The site on this target, a putative sigma 54 modulation protein/ribosomal protein S30EA from Rhodothermus, poses a problem of mixed chemistry. Its strands and loops place aromatic rings and small side chains beside charges of both signs, so a binder must cover nonpolar surface without stranding polar groups away from water.

Target sequence: MEIPEIAFEYYSENHELTDALKAKVEQRIQKLAKKHHDITGVSVAIQRVEHTHTPHAYRARVVVYHKPENVVATEVAPTVEESLLRALDSVERQVREQRRKLREQWKRP

Starting antibody Fv: VH: QVQLVQSGAEVKKPGASVKVSCKAFGYTFNTHFIHWVRQAPGQGLEWVGWIFPKNGVTNYAQKFQGRVTMTRDTSISTAYMELSRLRSDDTAVYYCARPSDHFPAIAIWGQGTMVTVSS VL: DIQMTQSPSSVSASVGDRVTIACRASESINDDLNWYQQRPGKAPQLLIYAASSLESGVPSRFSGSGSGTDFTLTINSLQPEDFATYYCQQQYNTPFTFGGGTKLEIK

The two are predicted to dock like this:
């Protein structure tokens, strides 16, 4: 059967999420969804973080809505792309770990 | 101006169903989650769930799973929430709401729809 | 479910006062905490998102702080229009739960 449609929503304060970055998010999540058919939505938010002692940085928040519970990652990095890719790496790891834990629970008598 | 306009108040008997509508104005309906939140008289706020209008994907609070159905009609930019097997403790104002433009925080609220469940 | 506990449940204050309202989450929610104002008979209005970010159009006398489990809303120089009930809400994980509210009464 076809991969279910996934809801993607994007938020940024100063248009930091370019079409190219959105395409990267969607490519990564669609690839993940091939093995995790219960992903229903993804939320991406970018905020600029101001510091007195460093150049400004960016906080990326990525939420993946799936069963049994959603996964969330928040990463801070000097660029939008770096913060976003780190957050995507984190949610991908969490999704795979949840799948692994469910298989272990199923094996228990 | 971005606005959510809800259907009018409803009075229902226990066991019935209610369907509340929420019409969106002033933005592209498909691009934002629509949340539903309720508030019993004199009580706090309770999240019911969300729907993504583009594809109809939903997420419900476990408490309402099996009794709530959220739908939409993208041709008229309208979201719906239907709650079945009503009981007196479902008496509440039901709000639809949308996130802000720059963060997923719920920011733009409909005016609310009072649903009264009484014998 | 993540439980959100607000205190105090009500407070009486005068115009010009500084008021603080506390919100505690039952587990870490990072910065995913919103504050809402609800005037009688009206829908809630977003004041603060992501713990400390001020929503557009909200007066600068409102501020938020905290992360993890403990959060605070502060109103500097209370105005007559600030009479309302205030709610915190976590948006870290579904269901997105609200605190019980704090009713602010102006003397």
């Amino acid at each position: 059967m076809e991969i279910p449609e996934i809801a993607f929503e994007y938020y940024s304060e100063n248009h930091e999420l370019t079409d190219a970055l959105k395409a990267k998010v969607e490519q990564r999540i669609q690839k993940l969804a091939k093995k995790h058919h219960d992903i229903t939505g993804v939320s991406v938010a970018i905020q600029r973080v101001e510091h007195t002692h460093t150049p400004h940085a960016y906080r990326a928040r990525v939420v993946v809505y799936h069963k049994p519970e959603n996964v969330v990652a928040t990463e801070v990095a000097p660029t939008v792309e770096e913060s976003l890719l780190r957050a995507l790496d984190s949610v991908e790891r969490q999704v795979r770990e949840q799948r692994r834990k469910l298989r272990e629970q199923w094996k228990r008598p | 101006q971005v606005q959510l306009v809800q259907s009018g108040a409803e009075v229902k008997k226990p066991g019935a169903s209610v369907k509340v509508s929420c019409k969106a104005f002033g933005y592209t309906f498909n691009t934002h989650f629509i949340h539903w939140v309720r508030q019993a008289p004199g009580q706090g706020l309770e999240w019911v769930g969300w729907i993504f209008p583009k594809n109809g994907v939903t997420n419900y609070a476990q408490k309402f799973q099996g009794r709530v159905t959220m739908t939409r009609d993208t041709s008229i930019s309208t979201a719906y929430m239907e709650l079945s097997r009503l009981r007196s403790d479902d008496t509440a104002v039901y709000y639809c709401a949308r996130p802000s433009d720059h963060f997923p925080a719920i920011a733009i609220w409909g005016q609310g729809t009072m649903v009264t469940v009484s014998s | 479910d993540i439980q959100m506990t607000q205190s105090p449940s009500s407070v009486s204050a005068s115009v010009g006062d500084r008021v603080t309202i506390a919100c505690r989450a039952s587990e870490s929610i990072n910065d995913d905490l919103n504050w809402y104002q609800q005037r009688p008979g009206k829908a809630p209005q977003l004041l603060i998102y992501a713990a400390s970010s001020l929503e557009s159009g909200v007066p600068s006398r409102f501020s938020g702080s905290g992360s993890g489990t403990d959060f605070t809303l502060t109103i500097n120089s209370l105005q007559p229009e600030d009479f309302a009930t205030y709610y915190c809400q976590q948006q870290y994980n579904t269901p997105f739960t609200f605190g019980g509210g704090t009713k602010l009464e102006i003397k």

All structures and binding effects here are computed, and none of these antibodies has been made or assayed. Binder residues are labelled heavy or light and numbered sequentially along each chain.

## Candidate 1

Q: Consider heavy p.Phe103Glu, replacing a CDR-H3 ring that rests on target Ala45 and Gln47. Does it raise, lower, or preserve binding?

A: It lowers predicted binding. Glutamate only grazes target Tyr11, and light Ser53 loses its hydrogen bond to target Gln47. A charged group probably substitutes poorly for the ring's broad nonpolar face.

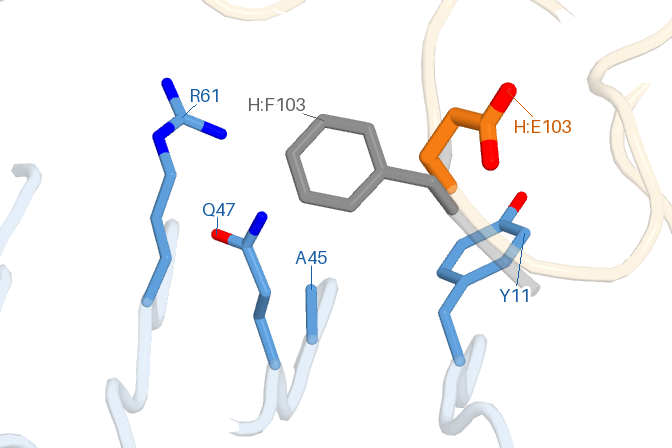
Heavy p.Phe103Glu, with the old side chain gray, the new one orange, and target Tyr11, Ala45, Gln47 and Arg61 blue. The close-ups each come from a single predicted structure, whose polar contacts are dashed; a bond that most other predictions lack is treated as absent in the text.

## Candidate 2

Q: Heavy Asp101 skims target Tyr11 and Ser12, while heavy Phe103 covers target Ala45 and Gln47. Are heavy p.Asp101Glu and p.Phe103Tyr bad news for binding?

A: No, good news: predicted binding rises, and both changes enter the parent sequence. Each new residue keeps its predecessor's contacts. Heavy His102 gains a hydrogen bond to the target's Ser12 backbone, though heavy Pro104 leaves target Ala45. The loop may sit better, but neither change can be credited alone.

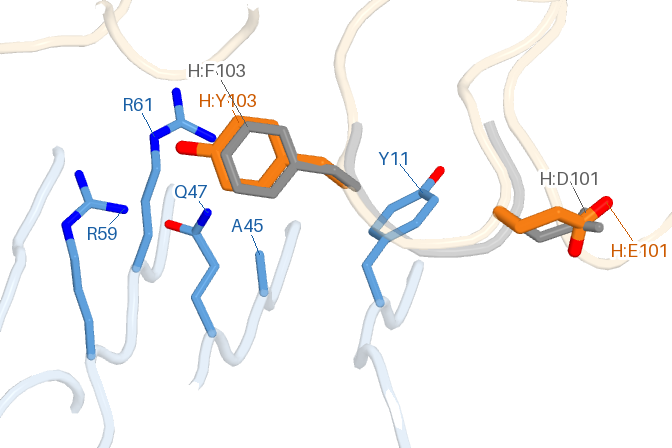
Heavy p.Asp101Glu and p.Phe103Tyr with target Tyr11, Ala45, Gln47, Arg59 and Arg61.

## Candidate 3

Q: Heavy Tyr103 lies against target Ala45 and Gln47, and heavy Pro104 against target Tyr11. Is heavy p.Tyr103Ser with p.Pro104Ile an upgrade over the parent sequence?

A: No, it is a large predicted downgrade. No reliable binding geometry emerges, so contacts cannot explain it. Losing both the aromatic ring and proline's rigidity may unsettle CDR-H3.

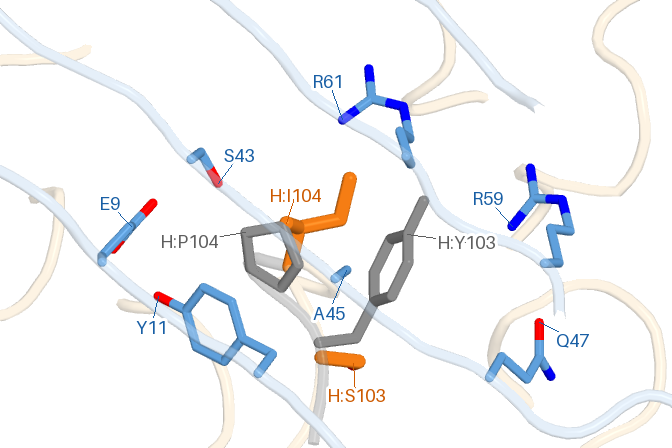
Heavy p.Tyr103Ser and p.Pro104Ile with target residues including Tyr11, Ala45 and Gln47.

## Candidate 4

Q: Heavy Trp50, in CDR-H2, contacts target Tyr65, and heavy Tyr103 contacts target Ala45 and Gln47. What's the verdict on heavy p.Trp50Leu with p.Tyr103Val?

A: Unfavourable, with much weaker predicted binding. Leucine finds no lasting partner and valine merely brushes target Tyr11. New hydrogen bonds join light Tyr49 to target Glu13 and the light Tyr92 backbone to target Arg61, but apparently cannot offset the lost packing. Either change could be responsible.

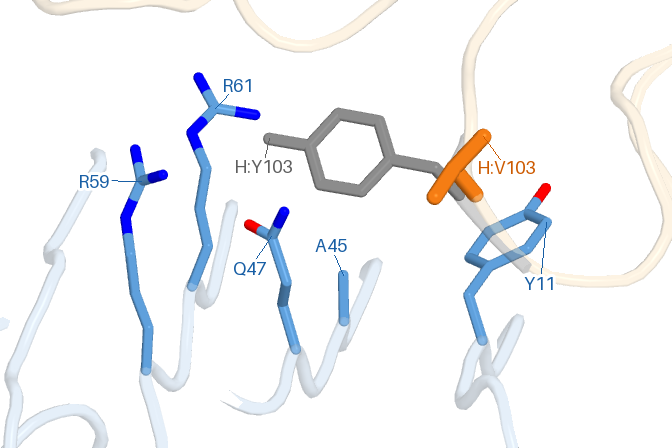
Heavy p.Tyr103Val with target Tyr11, Ala45, Gln47, Arg59 and Arg61.

## Candidate 5

Q: Consider light p.Ser53Thr in CDR-L2, where serine hydrogen-bonds to target Gln47. Does it raise, lower, or preserve binding?

A: It roughly preserves predicted binding and is not adopted. Threonine makes only faint contact with target Gln47, suggesting that this hydrogen bond contributes little.

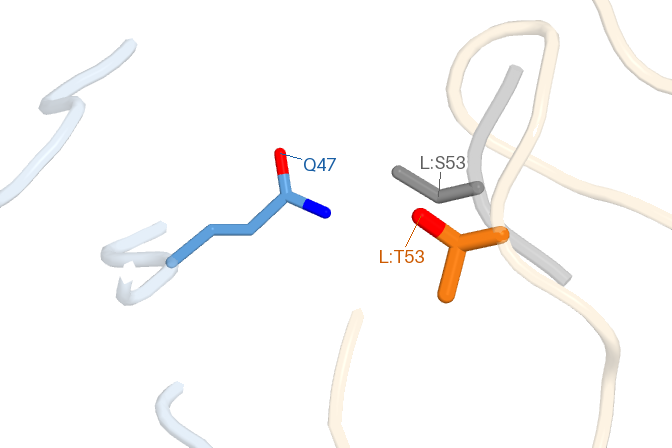
Light p.Ser53Thr beside target Gln47.

## Candidate 6

Q: Light Asn30, in CDR-L1, has no consistent target partner, while light Asn93, in CDR-L3, leans on target Asn70. Are light p.Asn30Arg and p.Asn93Thr bad news?

A: No, modelled binding rises, and both are carried forward. Arginine hydrogen-bonds to the target's Val72 backbone, while the new threonine and the light Thr94 backbone bond to target Asn70. Arginine's reach and this added polar network plausibly help, though their shares are unknown.

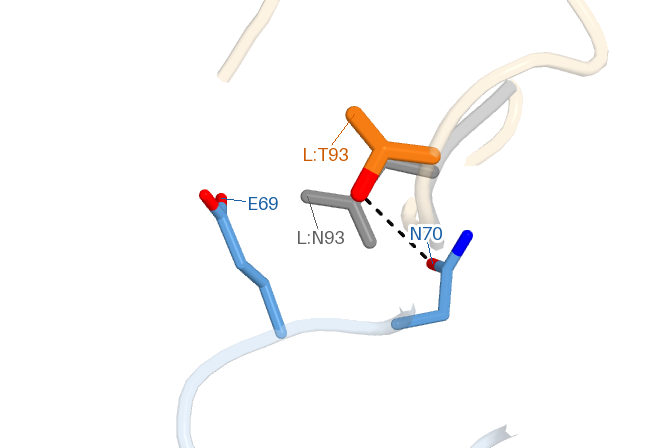
Light p.Asn93Thr beside target Glu69 and Asn70.

## Candidate 7

Q: Heavy Pro99, in CDR-H3, meets target Tyr11, and light Phe96, in CDR-L3, meets target Tyr65. Is heavy p.Pro99Asn with light p.Phe96Tyr an upgrade?

A: No, it is a steep predicted downgrade. Asparagine packs against and hydrogen-bonds to target Tyr11, and light Tyr49 bonds to target Glu13. However, the new tyrosine scarcely reaches target Tyr65, heavy Tyr103 leaves target Gln47, and light Tyr92 loses its backbone bond to target Asn70. The added polar groups may disturb more than they contribute.

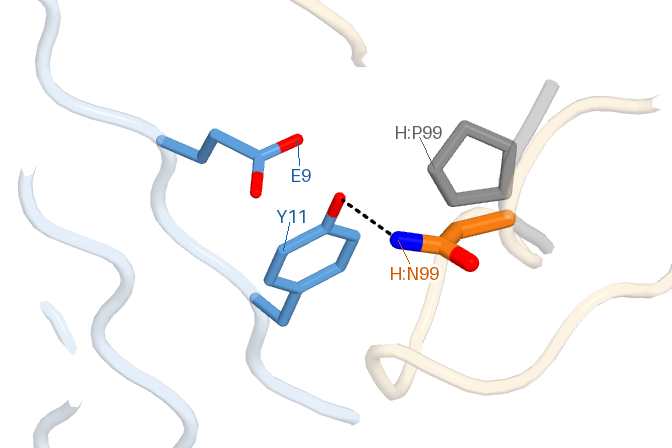
Heavy p.Pro99Asn beside target Glu9 and Tyr11.

## Candidate 8

Q: Heavy Glu101 grazes target Tyr11, and light Tyr49, in the framework, grazes target Glu13 and Gln47. What's the verdict on heavy p.Glu101Thr with light p.Tyr49Thr?

A: Unfavourable: computed binding falls sharply. Both threonines make only marginal contacts. Heavy Phe33 gains a backbone hydrogen bond to target Glu9, but light Ser53 loses its bond to target Gln47, and the light Tyr92 and Thr94 backbones lose theirs to target Asn70. One or both replaced residues may help position the loops.

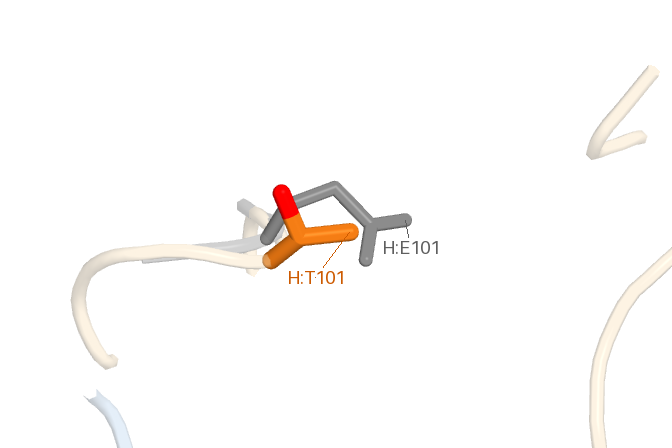
Heavy p.Glu101Thr, with no target residue near enough to draw.

## Candidate 9

Q: Consider heavy p.Pro99Gly, replacing a proline that rests on target Tyr11. Does it raise, lower, or preserve binding?

A: It raises predicted binding and joins the parent sequence. Glycine hardly touches target Tyr11, but the heavy Phe33 backbone hydrogen-bonds to target Glu9, and heavy Phe52 reaches target Phe8. Extra room or flexibility probably lets neighbouring loops settle against this strand.

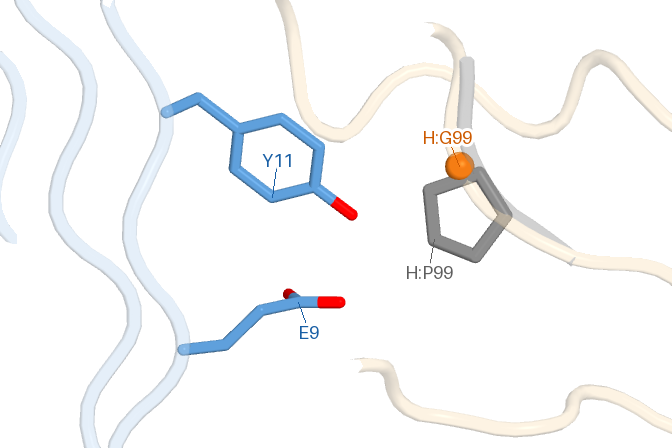
Heavy p.Pro99Gly beside target Glu9 and Tyr11.

## Candidate 10

Q: Heavy Tyr103 covers target Ala45 and Gln47, and light Arg30 bonds to the target's Val72 backbone. Is heavy p.Tyr103Asp with light p.Arg30Glu bad news?

A: Yes, predicted binding suffers badly. Aspartate only skims target Tyr11, and glutamate target Val72 and Thr74. CDR-H2 gains contacts, but heavy Pro104 leaves target Ala45, and CDR-L3 loses backbone bonds to target Arg61 and Asn70. The carboxylates likely replace neither the ring's packing nor arginine's hydrogen-bond donation.

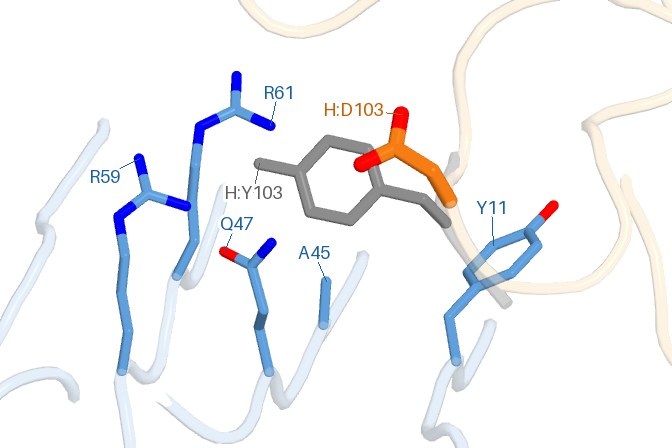
Heavy p.Tyr103Asp with target Tyr11, Ala45, Gln47, Arg59 and Arg61.

## Candidate 11

Q: Light Thr94 sits against target Tyr65, and its backbone hydrogen-bonds to target Asn70. Is light p.Thr94His an upgrade?

A: No, it is a major modelled downgrade. Histidine keeps the packing but loses the bond. Although CDR-H2 gains contacts, the bonds from light Thr93 to target Asn70 and light Gln91 to target Arg61 vanish, and heavy Pro104 leaves target Ala45. The bulkier ring may shift the whole Fv.

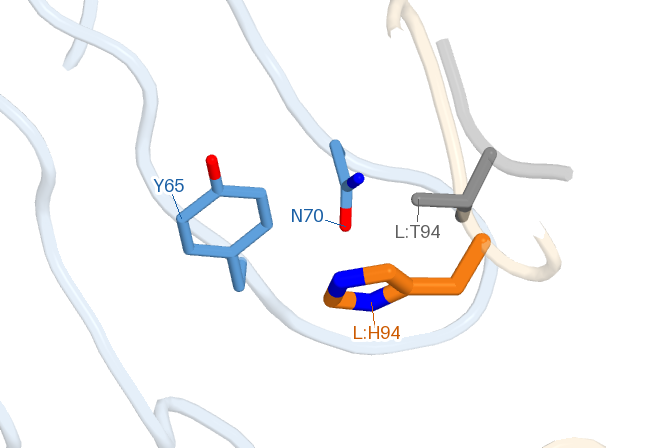
Light p.Thr94His beside target Tyr65 and Asn70.

## Candidate 12

Q: Heavy Glu101 brushes target Tyr11, and light Thr93 hydrogen-bonds to target Asn70. What's the verdict on heavy p.Glu101Asp with light p.Thr93Ser?

A: Neutral. Predicted binding is about the same, and the parent sequence stands. Aspartate grazes target Tyr11 and Ser12, and serine grazes target Asn70. This hints, without proof, that heavy Tyr103 and light Arg30 matter more in the earlier paired gains.

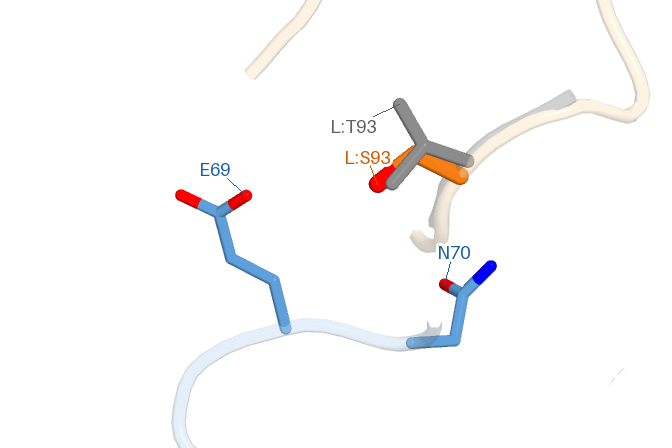
Light p.Thr93Ser beside target Glu69 and Asn70.

## Candidate 13

Q: Consider heavy p.Asn55Arg in CDR-H2, where asparagine contacts target Glu5 and hydrogen-bonds to its backbone. Does it raise, lower, or preserve binding?

A: It roughly preserves computed binding and is not kept. Arginine retains the packing but loses the bond and forms no salt bridge. A nearby opposite charge seems insufficient by itself.

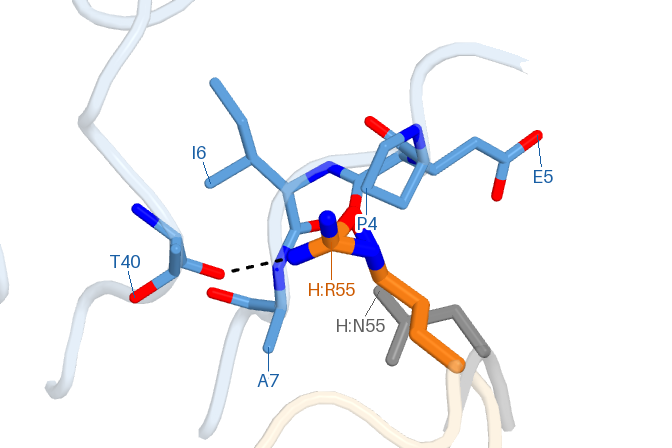
Heavy p.Asn55Arg with target Pro4, Glu5, Ile6, Ala7 and Thr40.

## Candidate 14

Q: Heavy Val57, in CDR-H2, rests on target Thr40. Is heavy p.Val57Ser bad news?

A: No, the prediction is neutral, and valine stays. Serine only brushes target Glu5 and Thr40, while heavy Phe33 leaves target Ala7 and light Thr94 leaves target Tyr65. The contacts do not explain why these losses cost so little.

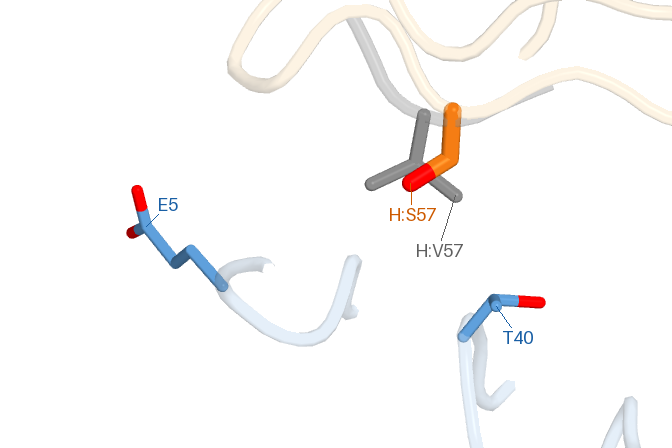
Heavy p.Val57Ser beside target Glu5 and Thr40.

## Candidate 15

Q: Heavy Trp50 lies against target Tyr65. Is heavy p.Trp50Leu alone an upgrade over the parent sequence?

A: Yes, it is a predicted upgrade and is carried forward. Leucine still meets target Tyr65, heavy Phe33 gains target Phe8 and Val42, and heavy Phe52 trades target Phe8 for Thr40. Heavy Asn55 loses its packing against target Glu5, and light Thr93 its bond to target Asn70. The smaller side chain probably lets nearby rings fit closer. Candidate 4's loss now points toward its valine, although the parent sequences differ.

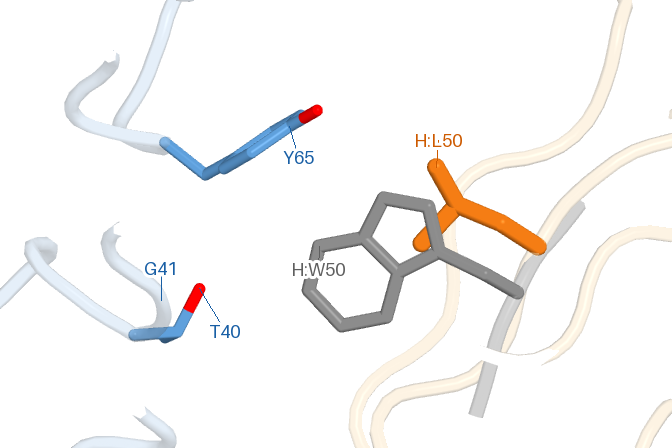
Heavy p.Trp50Leu with target Thr40, Gly41 and Tyr65.

## Candidate 16

Q: Heavy Gly99 skims target Tyr11, and light Thr93 now leans on target Glu69. What's the verdict on heavy p.Gly99Met with light p.Thr93His?

A: Unfavourable, with weaker predicted binding. Methionine packs against target Tyr11, and histidine contacts and hydrogen-bonds to target Glu69 and Asn70. Yet heavy Phe33 loses target Phe8 and Val42, and heavy Tyr103 loses target Gln47. Added bulk at either position may displace more valuable contacts.

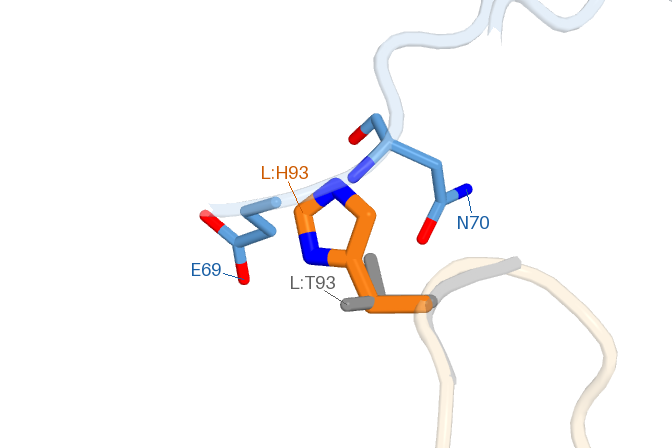
Light p.Thr93His beside target Glu69 and Asn70.

## Candidate 17

Q: Consider heavy p.Phe52Asn, replacing a CDR-H2 ring that spans target Ala7, Thr40, Gly41 and Tyr65. Does it raise, lower, or preserve binding?

A: It lowers modelled binding. Asparagine retains only target Ala7, and heavy Phe33 loses target Phe8 and Val42. A short polar side chain probably cannot bridge these strands as the ring does.

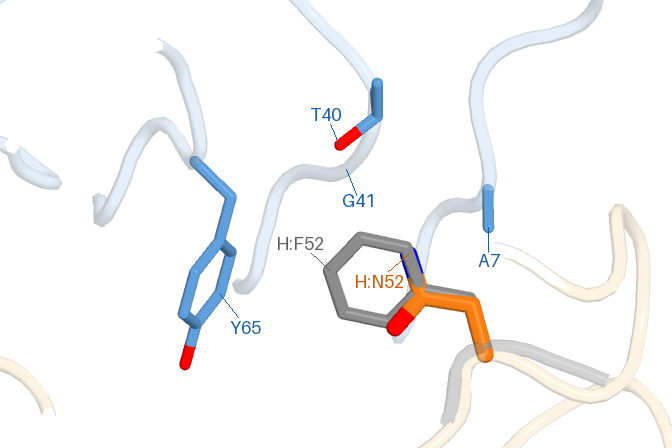
Heavy p.Phe52Asn with target Ala7, Thr40, Gly41 and Tyr65.

## Candidate 18

Q: Heavy Tyr103 covers target Ala45 and Gln47 and now hydrogen-bonds to target Arg59. Is heavy p.Tyr103Glu bad news?

A: Yes, predicted binding suffers greatly. Glutamate only grazes target Tyr11, Ala45 and Gln47, with no salt bridge to the nearby arginines. Heavy Phe33 loses target Phe8 and Val42, and heavy Lys54 loses its salt bridge to target Glu5. Again, charge seems unable to replace aromatic packing.

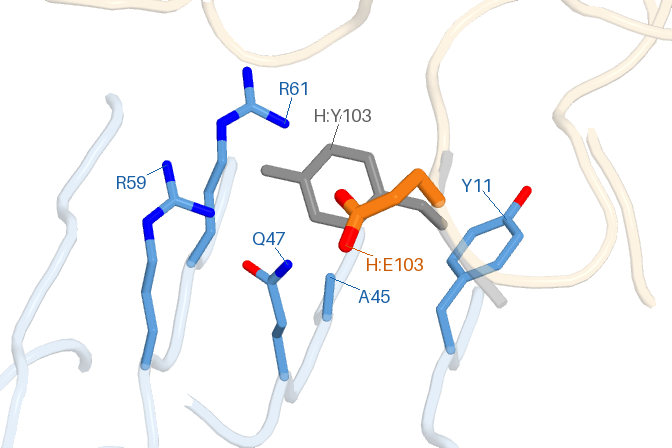
Heavy p.Tyr103Glu with target Tyr11, Ala45, Gln47, Arg59 and Arg61.

## What the predictions favour

Candidate 15 is the best design, with far better predicted binding than the start. It carries heavy p.Trp50Leu, p.Pro99Gly, p.Asp101Glu and p.Phe103Tyr, plus light p.Asn30Arg and p.Asn93Thr.

Final sequence: VH: QVQLVQSGAEVKKPGASVKVSCKAFGYTFNTHFIHWVRQAPGQGLEWVGLIFPKNGVTNYAQKFQGRVTMTRDTSISTAYMELSRLRSDDTAVYYCARGSEHYPAIAIWGQGTMVTVSS VL: DIQMTQSPSSVSASVGDRVTIACRASESIRDDLNWYQQRPGKAPQLLIYAASSLESGVPSRFSGSGSGTDFTLTINSLQPEDFATYYCQQQYTTPFTFGGGTKLEIK

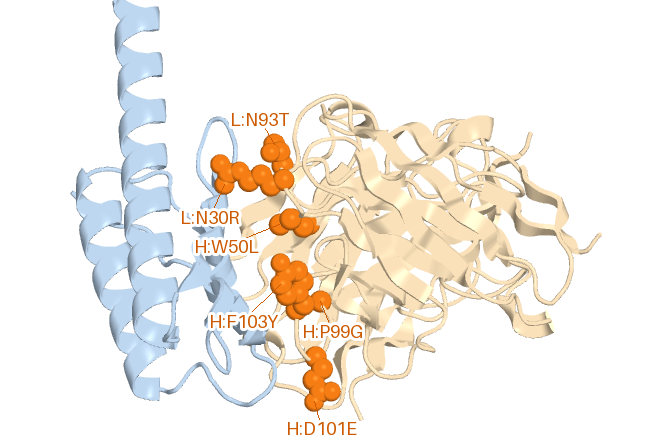
The final complex, with the target pale blue, the binder pale orange, and side chains that differ from the start as orange spheres.

On the heavy chain, the predictions favour aromatic rings across the target's strands: Tyr103 over target Ala45 and Gln47, Phe52 over target Ala7, Thr40, Gly41 and Tyr65, and Phe33, never varied, along target Ala7 to Glu9. Heavy Gly99 and Leu50 appear to give the two phenylalanines room.

On the light chain, they favour a long hydrogen-bond donor at 30 for the target's Val72 backbone and compact residues at 93 and 94 near target Asn70. Light Asp31 and Asp32 form modelled salt bridges with target Arg59 and Arg61, though no candidate tests them. Light Tyr49 and Phe96 seem worth keeping, on evidence from paired changes only. Light 53 and heavy 55 and 57 tolerate the changes tried.

The predictions argue against acidic or small residues at heavy 103, a short polar residue at heavy 52, histidine at light 94 and, less certainly, bulk at heavy 99.